# Mutating an antibody Fv against a Halocatena DUF7344 protein

The target is a DUF7344 domain-containing protein from Halocatena.

Target sequence: MTGELTIHTESLRSLPDDTAVFESIINFRRRTMIRYMGQLPPDAAVETSELARVCAAVEQDLPLHKVNHQTYRHAYQAVRQRDIPHLADENVLKRHDRDTITRGKAFPVFIELLGAMDGQLD

Starting Fv, with heavy (H:) and light (L:) chains each numbered sequentially: VH: EVQLQESGPGLVKPSQSLSLTCTVTGYSITGGFAWNWLRQLPGNKLEWMGYITYDGGTDYNPSLKRRISITRDTSKNQFFLQLNSVTTEDTATYYCARGAVLVGGALDYWGQGTSVTVSS VL: DIQMTQTTSSLSASLGDRVTISCRASQDIDNYLNWYQQKPDGTVKLLIYYASRLYSGVPSRFSGSGSGTDYSLTISNLDQDDIATYFCQQGFYSPFTFGGGTKLEIK

Computed backbone of the complex, before any changes:
Amino acid sequence: MTGELTIHTESLRSLPDDTAVFESIINFRRRTMIRYMGQLPPDAAVETSELARVCAAVEQDLPLHKVNHQTYRHAYQAVRQRDIPHLADENVLKRHDRDTITRGKAFPVFIELLGAMDGQLD
Amino acid sequence: EVQLQESGPGLVKPSQSLSLTCTVTGYSITGGFAWNWLRQLPGNKLEWMGYITYDGGTDYNPSLKRRISITRDTSKNQFFLQLNSVTTEDTATYYCARGAVLVGGALDYWGQGTSVTVSS
Amino acid sequence: DIQMTQTTSSLSASLGDRVTISCRASQDIDNYLNWYQQKPDGTVKLLIYYASRLYSGVPSRFSGSGSGTDYSLTISNLDQDDIATYFCQQGFYSPFTFGGGTKLEIK
């Protein structure tokens, strides 16, 4: 009961902040956005349209160039109106002037959570 | 800190298979990214050959699709190129490289390259 | 396949100069355009990604610009270390294709 209780308590505090954390990592678009940003340099700045095109491609299992305008527009509206605001409120991403997005202070925690969820090996 | 290193035979006979290994240190090949093979043909012609993603998905250049296979051994942190039925036109310097998935080959770390000659 | 064209295969310039290397895609590639430096020993490094984003650790005297089908790499204040061949690459259409390279020499 010595180290086990302490370790479990700290892990629970870092993960289950609230429903907002779950909504960030169970949502397919939000996971896609976090994973995409994680492949770029830590100081990279991207545009909302870039994130939207990536989300549309992954959601439809299509190459980037085969994403049609309607699919892109649907993803863009969701990304801009819901997903970026949600991730910004959780400090996972940070919005700047216009449509520029960078990593937020909480980004390392969320990318680590995604890694734990993926826990897949060949 | 991330390093990639190609290894394999430098000479292969026509009609045989070319097999190369990329050994990755400083990053787990299951941790993210796409793991690419490229080659530089005579005349500075760089060609993307294909990749295997961190979760095991593959994509190949259609020009090589019937001859190419990219696989991995996650326990050794290695990924492999196999190119079947080679000809002298496959003589090149071969590179492995790490790239971002979804941005189509922004290749941020490259191996040093290994020269392969296809000759009788 | 998308053809990437670097019309200048060789370029000669002096230390301290500013040079611009052009790259043209056969179709719109939506800024999915990368620039690489290949040193004479075969070492390759990413300089610029997504048309204009400077990769980490790359000197700020390198810059990228362009959109649609026309892209450029600019190297300011040329240094001895810039002797290399520069390649553009599109990442929008699989297969991901490269330009033919532009070799930079210092006089």
């Amino acid at each position: 009961m010595t180290g086990e209780l302490t370790i479990h308590t700290e892990s629970l505090r870092s993960l289950p902040d609230d429903t907002a954390v779950f909504e960030s990592i169970i949502n397919f678009r939000r996971r896609t956005m976090i994973r995409y940003m994680g492949q770029l340099p830590p100081d990279a700045a991207v545009e909302t349209s870039e994130l939207a095109r990536v989300c549309a491609a992954v959601e439809q299992d299509l190459p980037l160039h085969k994403v049609n305008h309607q699919t892109y527009r649907h993803a863009y509206q969701a990304v801009r109106q819901r997903d970026i605001p949600h991730l910004a409120d959780e400090n996972v991403l940070k919005r700047h002037d216009r449509d520029t997005i960078t990593r937020g202070k909480a980004f390392p925690v969320f990318i680590e959570l995604l890694g734990a969820m993926d826990g897949q090996l060949d | 800190e991330v390093q990639l290193q190609e290894s394999g035979p430098g000479l292969v006979k026509p009609s045989q298979s070319l097999s190369l290994t990329c050994t990755v240190t400083g990053y787990s090949i299951t941790g993210g990214f796409a793991w690419n093979w490229l080659r530089q043909l005579p005349g500075n012609k760089l060609e993307w050959m294909g990749y295997i993603t961190y979760d095991g998905g593959t994509d190949y250049n259609p020009s090589l699709k019937r001859r190419i296979s990219i696989t991995r051994d996650t326990s050794k942190n290695q990924f492999f190129l196999q190119l079947n039925s080679v000809t002298t036109e496959d003589t090149a310097t071969y590179y492995c490289a790490r790239g971002a998935v979804l941005v189509g080959g922004a290749l941020d770390y490259w191996g040093q390259g290994t020269s392969v000659t296809v000759s009788s | 396949d998308i053809q990437m064209t670097q019309t200048t295969s060789s370029l000669s310039a002096s230390l301290g100069d500013r040079v611009t290397i052009s790259c043209r895609a056969s179709q719109d590639i939506d800024n999915y355009l990368n620039w690489y430096q290949q040193k004479p020993d075969g070492t390759v490094k990413l300089l610029i990604y997504y048309a204009s984003r400077l990769y980490s650790g790359v000197p700020s005297r390198f810059s990228g610009s362009g959109s649609g089908t026309d892209y450029s790499l600019t190297i300011s204040n040329l240094d001895q270390d810039d002797i290399a061949t520069y390649f553009c690459q599109q990442g929008f259409y699989s297969p991901f294709t490269f330009g033919g390279g532009t070799k930079l020499e210092i006089k």

Every structure and binding outcome here is a computed prediction, not a measurement.

## The CDR-H3 and CDR-L3 loops

With H:L102M in place, the first candidate is predicted to outperform the starting design. In CDR-H3, H:Leu102 rests against Val54 and Val58 on a target helix (target residues carry no prefix). Methionine keeps these contacts and also reaches Tyr36, while L:Arg53 loses its hydrogen bond to the Ala45 backbone. A longer, more flexible hydrophobic side chain may fit this patch better, at least with the loop as it stands. This candidate becomes the current lead.

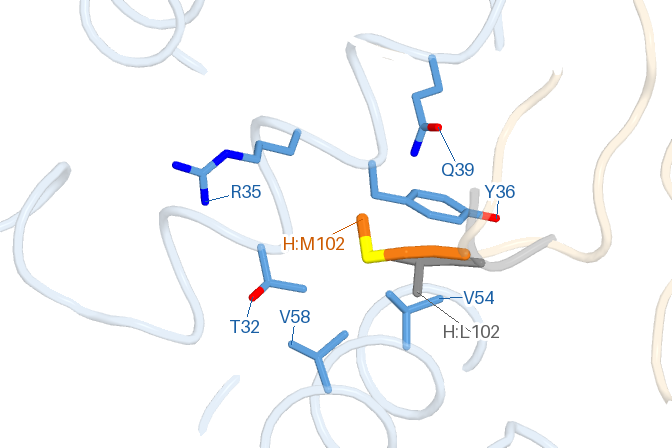
H:L102M near Tyr36, Val54 and Val58, with the old side chain in gray, the new one in orange and target residues in blue. The close-ups each come from a single predicted structure, whose polar contacts are dashed; some don't hold up in repeat predictions, and the text doesn't count them.

Following H:A106R and L:F92P, the binder is expected to bind far less tightly, and it cannot be placed reliably on the target. H:Ala106 in CDR-H3 has no steady target contact, whereas L:Phe92 in CDR-L3 lies against Leu64 and His65 and forms a backbone hydrogen bond with His65. Proline removes the aromatic ring and constrains the backbone, while arginine adds bulk and charge. Either could be responsible, and both are dropped.

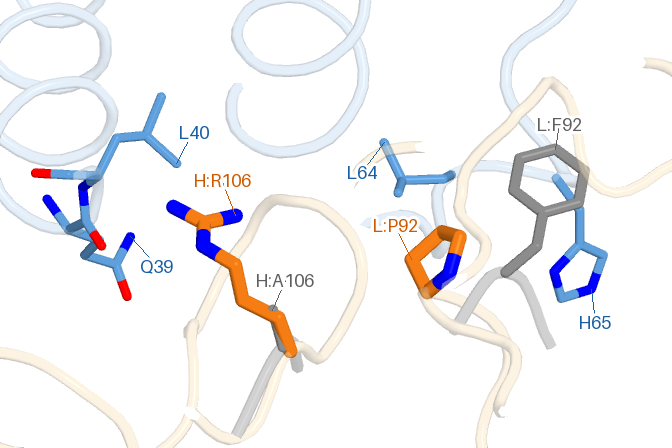
L:F92P and H:A106R laid onto the earlier design's pose, with Gln39, Leu40, Leu64 and His65.

In the presence of L:Y93S, predicted binding appears greatly diminished. L:Tyr93 in CDR-L3 sits against His65. Serine still touches His65 and even adds a hydrogen bond to it, but elsewhere the framework salt bridge from H:Arg72 to Asp122 disappears. A small polar group may be a poor substitute for a large side chain here, although the contacts hardly explain so big a drop. The current lead stands.

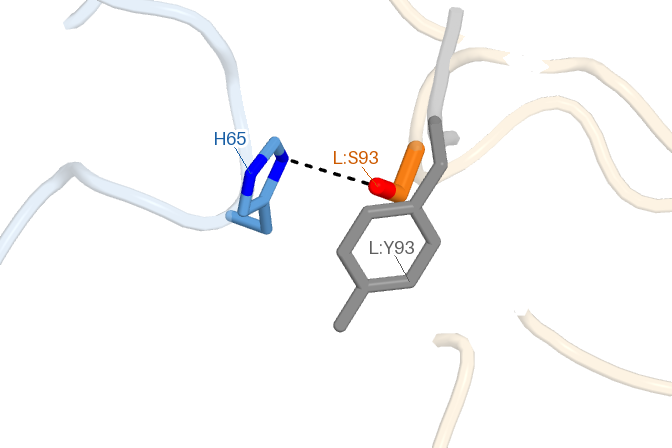
L:Y93S beside His65.

I read the pairing of H:A100T and H:V103G as a predicted gain for binding. Both lie in CDR-H3. Threonine keeps alanine's contact with Gln39, while glycine only grazes Tyr36, which valine leaned on. New contacts form between H:Thr30 and Asp122, H:Tyr54 and Arg35, and L:Ser56 and Pro41. Glycine may let the loop settle differently, but the two mutations cannot be credited separately. Both enter the current lead.

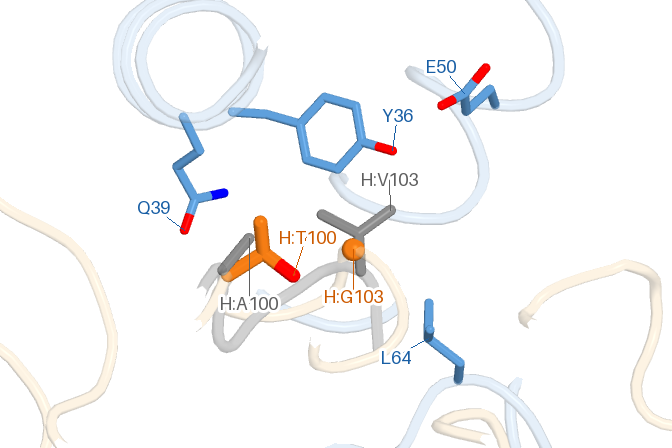
H:V103G and H:A100T with Tyr36, Gln39, Glu50 and Leu64.

## Around His65, Arg53 and the target helices

The candidate carrying L:D30E and L:Y93K is judged equivalent to the current lead in predicted binding. Glutamate preserves the salt bridge from CDR-L1 to Arg53, and lysine lies against His65 as tyrosine does. The new H:Thr30 and H:Tyr54 contacts go, as does the backbone hydrogen bond from L:Phe92. Set beside the serine result, this suggests that length matters more than aromaticity at L:93. Neither mutation is kept.

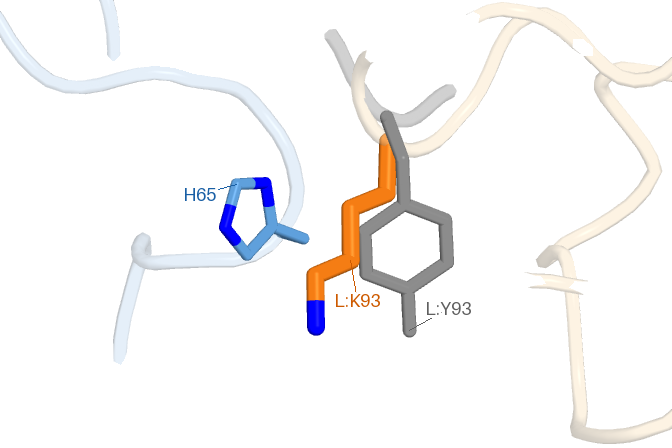
L:Y93K beside His65.

With H:M102W and L:R53Y in place, the binder is predicted to fall far short of the current lead, and its binding mode becomes uncertain. By now H:Met102 nestles among Val54, Ala57, Val58 and Leu64, while L:Arg53 in CDR-L2 forms a salt bridge with Glu50. A rigid tryptophan may be too large for that hydrophobic patch, and tyrosine cannot supply arginine's charge. The two effects are not separated, and the pair is discarded.

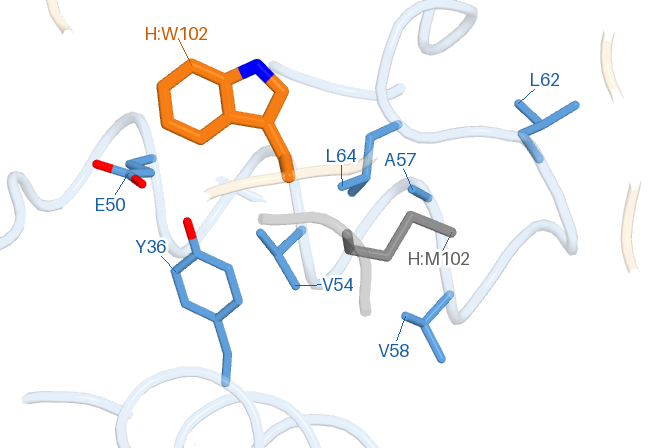
H:M102W with Tyr36, Val54, Ala57, Val58 and Leu64.

Following H:G32Y and L:D30Y, the binder is expected to hold the target more tightly. H:Gly32 in CDR-H1 has no steady contact, but tyrosine there reaches Arg35 and Gln39, whose long side chains suit a flat ring. L:Tyr30 gives up the salt bridge to Arg53 and finds no lasting partner.

Elsewhere, L:Tyr50 gains a hydrogen bond to Glu47 and L:Arg53 regains its bond to the Ala45 backbone, while the added contacts of H:Thr30, H:Tyr54 and L:Ser56 are lost. The new CDR-H1 contact is a plausible source of the gain, though it is not tested alone. Both mutations join the current lead.

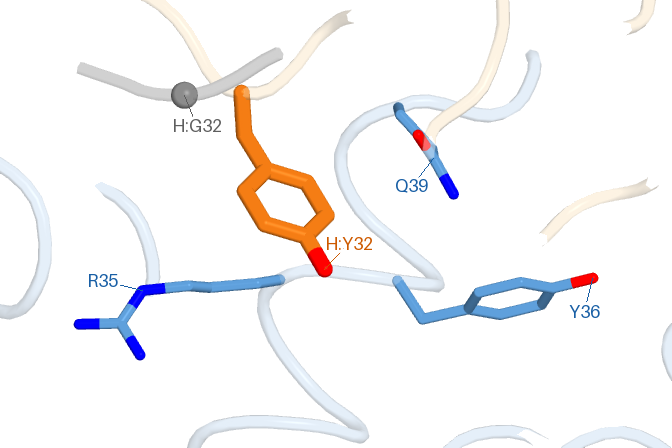
H:G32Y with Arg35, Tyr36 and Gln39.

## Gln39 and the Pro41 loop

In the presence of H:V101Q and L:Y49H, modelled binding appears sharply reduced, with no dependable placement of the Fv. In the current lead, H:Val101 in CDR-H3 makes a backbone hydrogen bond to Gln39, and the framework residue L:Tyr49 rests on Pro41. Glutamine could in principle keep a backbone bond, but swapping a branched hydrophobic side chain for a polar one may reshape the loop. Histidine, smaller and more polar than tyrosine, could also contribute. Neither is retained.

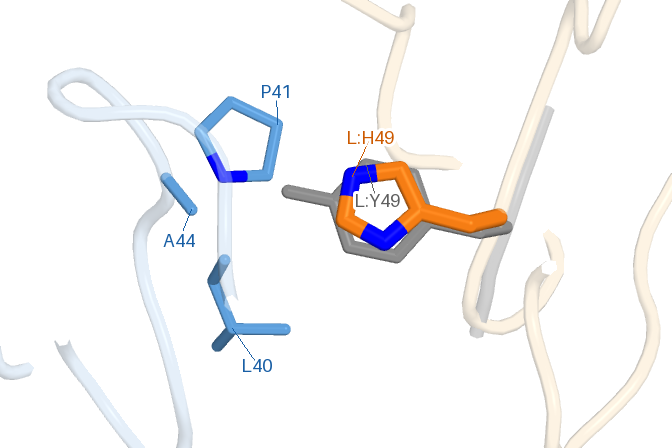
L:Y49H with Leu40, Pro41 and Ala44.

As I see it, combining L:Y49F and L:R53G makes no real difference to predicted binding. Phenylalanine keeps the Pro41 contact and adds Leu40. Glycine forfeits arginine's bond to the Ala45 backbone, its contact with Val46 and its salt bridge to Glu50, and L:Tyr50 loses its bond to Glu47. Either these interactions are worth less than they look or phenylalanine compensates for them. The result also makes lost charge a less likely explanation for the earlier H:M102W and L:R53Y outcome. The current lead is unchanged.

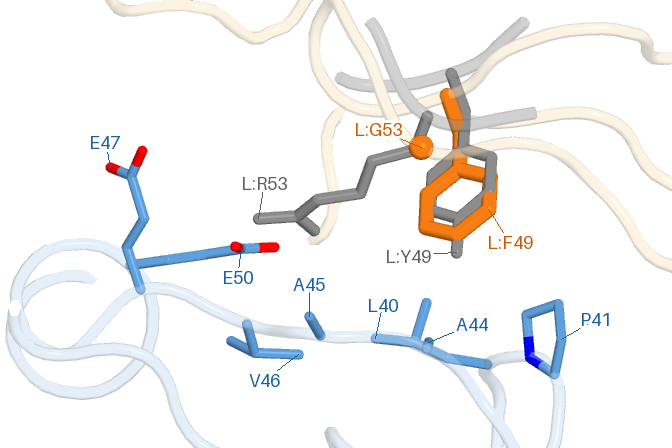
L:Y49F and L:R53G with Leu40, Pro41, Ala45, Val46 and Glu50.

The H:G104D and L:S56N candidate is judged far worse than the current lead in predicted binding, and no trustworthy complex emerges. H:Gly104 in CDR-H3 has no steady target contact, and L:Ser56 in CDR-L2 only brushes Pro41 and Asp43, so lost contacts explain little. One possibility is that CDR-H3 needs glycine's flexibility or cannot accommodate a charge there, though asparagine is not ruled out. Both mutations are set aside.

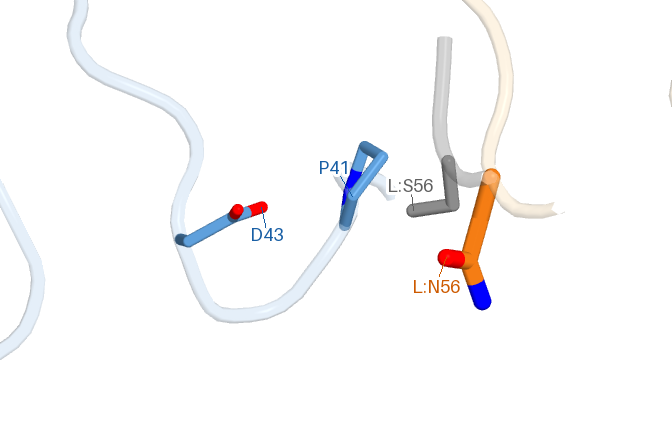
L:S56N with Pro41 and Asp43.

With L:Y49Q in place, the binder is predicted to match the current lead. Glutamine only skims Leu40 and Pro41, giving up tyrosine's firmer contact with the proline. Meanwhile L:Ser56 touches Pro41, L:Tyr30 touches Arg53, and L:Tyr50 trades its hydrogen bond to Glu47 for simple contact. L:49 evidently needs no ring, which shifts suspicion for the earlier loss toward H:V101Q without clearing histidine. L:Tyr49 stays.

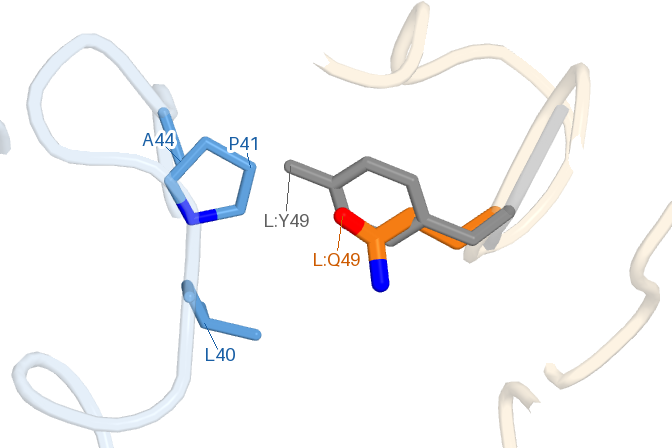
L:Y49Q with Leu40, Pro41 and Ala44.

## Arg53, Leu64 and the heavy-chain contacts

Following L:Y30R, the binder is expected to bind about as tightly as the current lead. Where tyrosine has no steady contact, arginine brings a positive charge close to the target's Arg53, and L:Tyr32 loses its contact with that residue. Like charges usually repel, but flexible side chains at an interface edge may ease this by turning toward water. L:30 seems tolerant of either charge, and the mutation is not kept.

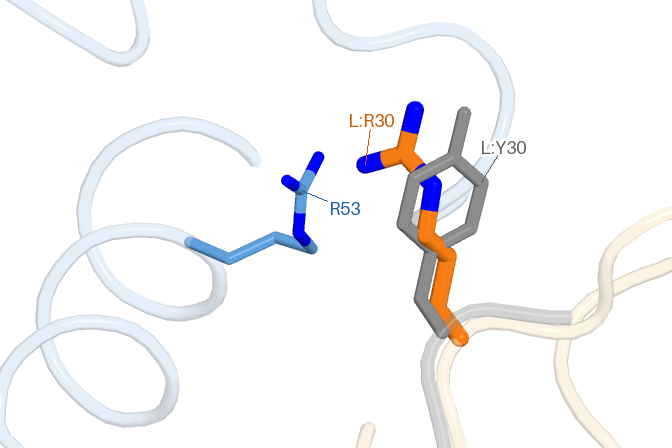
L:Y30R beside the target's Arg53.

In the presence of H:T53S and H:M102L, predicted binding appears essentially unaffected. Neither threonine nor serine at H:53 in CDR-H2 makes steady target contact. The restored leucine touches Val54, Ala57 and Leu64, but misses Val58. Methionine's early advantage may therefore depend on the surrounding residues, which have since changed, or serine may offset the difference. The current lead keeps H:Thr53 and H:Met102.

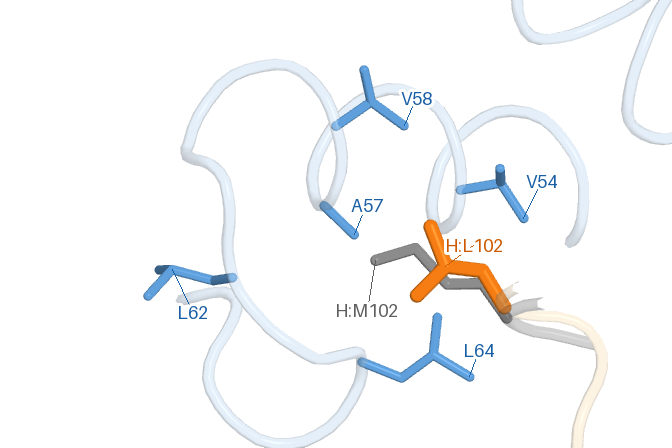
H:M102L with Val54, Ala57, Val58 and Leu64.

I take H:Y32S together with H:G103E to be a large predicted loss for binding, and the Fv's position is no longer well defined. Serine removes the ring that lies against Arg35 and Gln39, while glutamate puts a long, charged side chain where glycine just grazes Tyr36. Earlier leads manage with glycine at H:32, so losing the ring seems insufficient by itself, and the charge at H:103 is a reasonable suspect. Neither mutation is carried forward.

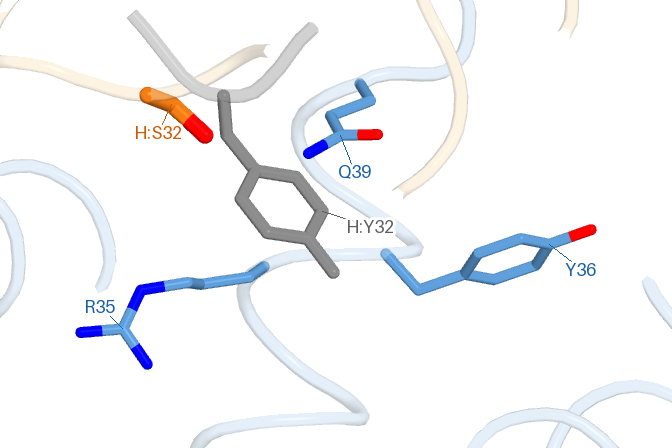
H:Y32S with Arg35, Tyr36 and Gln39.

The L:Y32T candidate is judged worse than the current lead in predicted binding. L:Tyr32 in CDR-L1 spans Arg53 and Leu64, whereas threonine holds no steady target contact, and L:Tyr50 also loses its hydrogen bond to Glu47. This single mutation suggests that the ring's reach and broad surface matter here. The tyrosine remains.

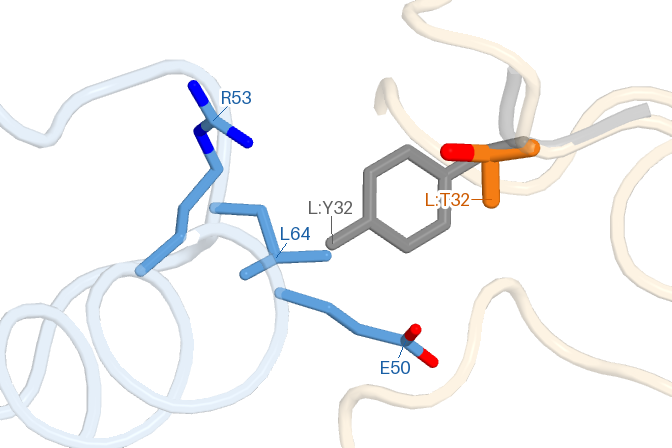
L:Y32T with Glu50, Arg53 and Leu64.

## What this target wants from a binder

The best design overall is the seventh candidate, carrying H:G32Y, H:A100T, H:L102M, H:V103G and L:D30Y. It is predicted to bind far better than the starting Fv, with a confidently modelled interface.

Final sequence: VH: EVQLQESGPGLVKPSQSLSLTCTVTGYSITGYFAWNWLRQLPGNKLEWMGYITYDGGTDYNPSLKRRISITRDTSKNQFFLQLNSVTTEDTATYYCARGTVMGGGALDYWGQGTSVTVSS VL: DIQMTQTTSSLSASLGDRVTISCRASQDIYNYLNWYQQKPDGTVKLLIYYASRLYSGVPSRFSGSGSGTDYSLTISNLDQDDIATYFCQQGFYSPFTFGGGTKLEIK

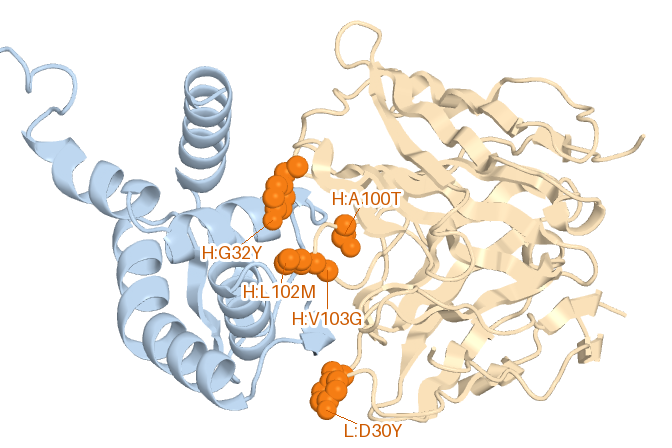
The whole final complex, with the target in pale blue, the binder in pale orange and side chains that differ from the start as orange spheres.

On the heavy chain, the predictions favor surrounding Gln39 with H:Tyr32, H:Phe33, H:Thr100 and the backbone of H:Val101. They also favor a medium-sized hydrophobic residue at H:102, methionine or in the later context leucine, against the patch formed by Val54, Ala57, Val58 and Leu64.

On the light chain, single mutations give the clearest support to tyrosine at L:32, against Arg53 and Leu64, and to a long side chain at L:93, against His65. L:Phe92 covers Leu64 and His65, while L:Tyr50 meets Glu47 and Glu50 and L:Tyr55 meets Pro41. L:30, L:49 and L:53 look more forgiving, and neither light-chain salt bridge appears essential.

The predictions argue against small polar residues at L:32 and L:93. More tentatively, because these were tried only in pairs, they disfavor proline at L:92, tryptophan at H:102, glutamine at H:101, and charged residues at H:103, H:104 or H:106. Overall, they favor close-fitting aromatic and hydrophobic surfaces around a CDR-H3 tip that stays compact and uncharged.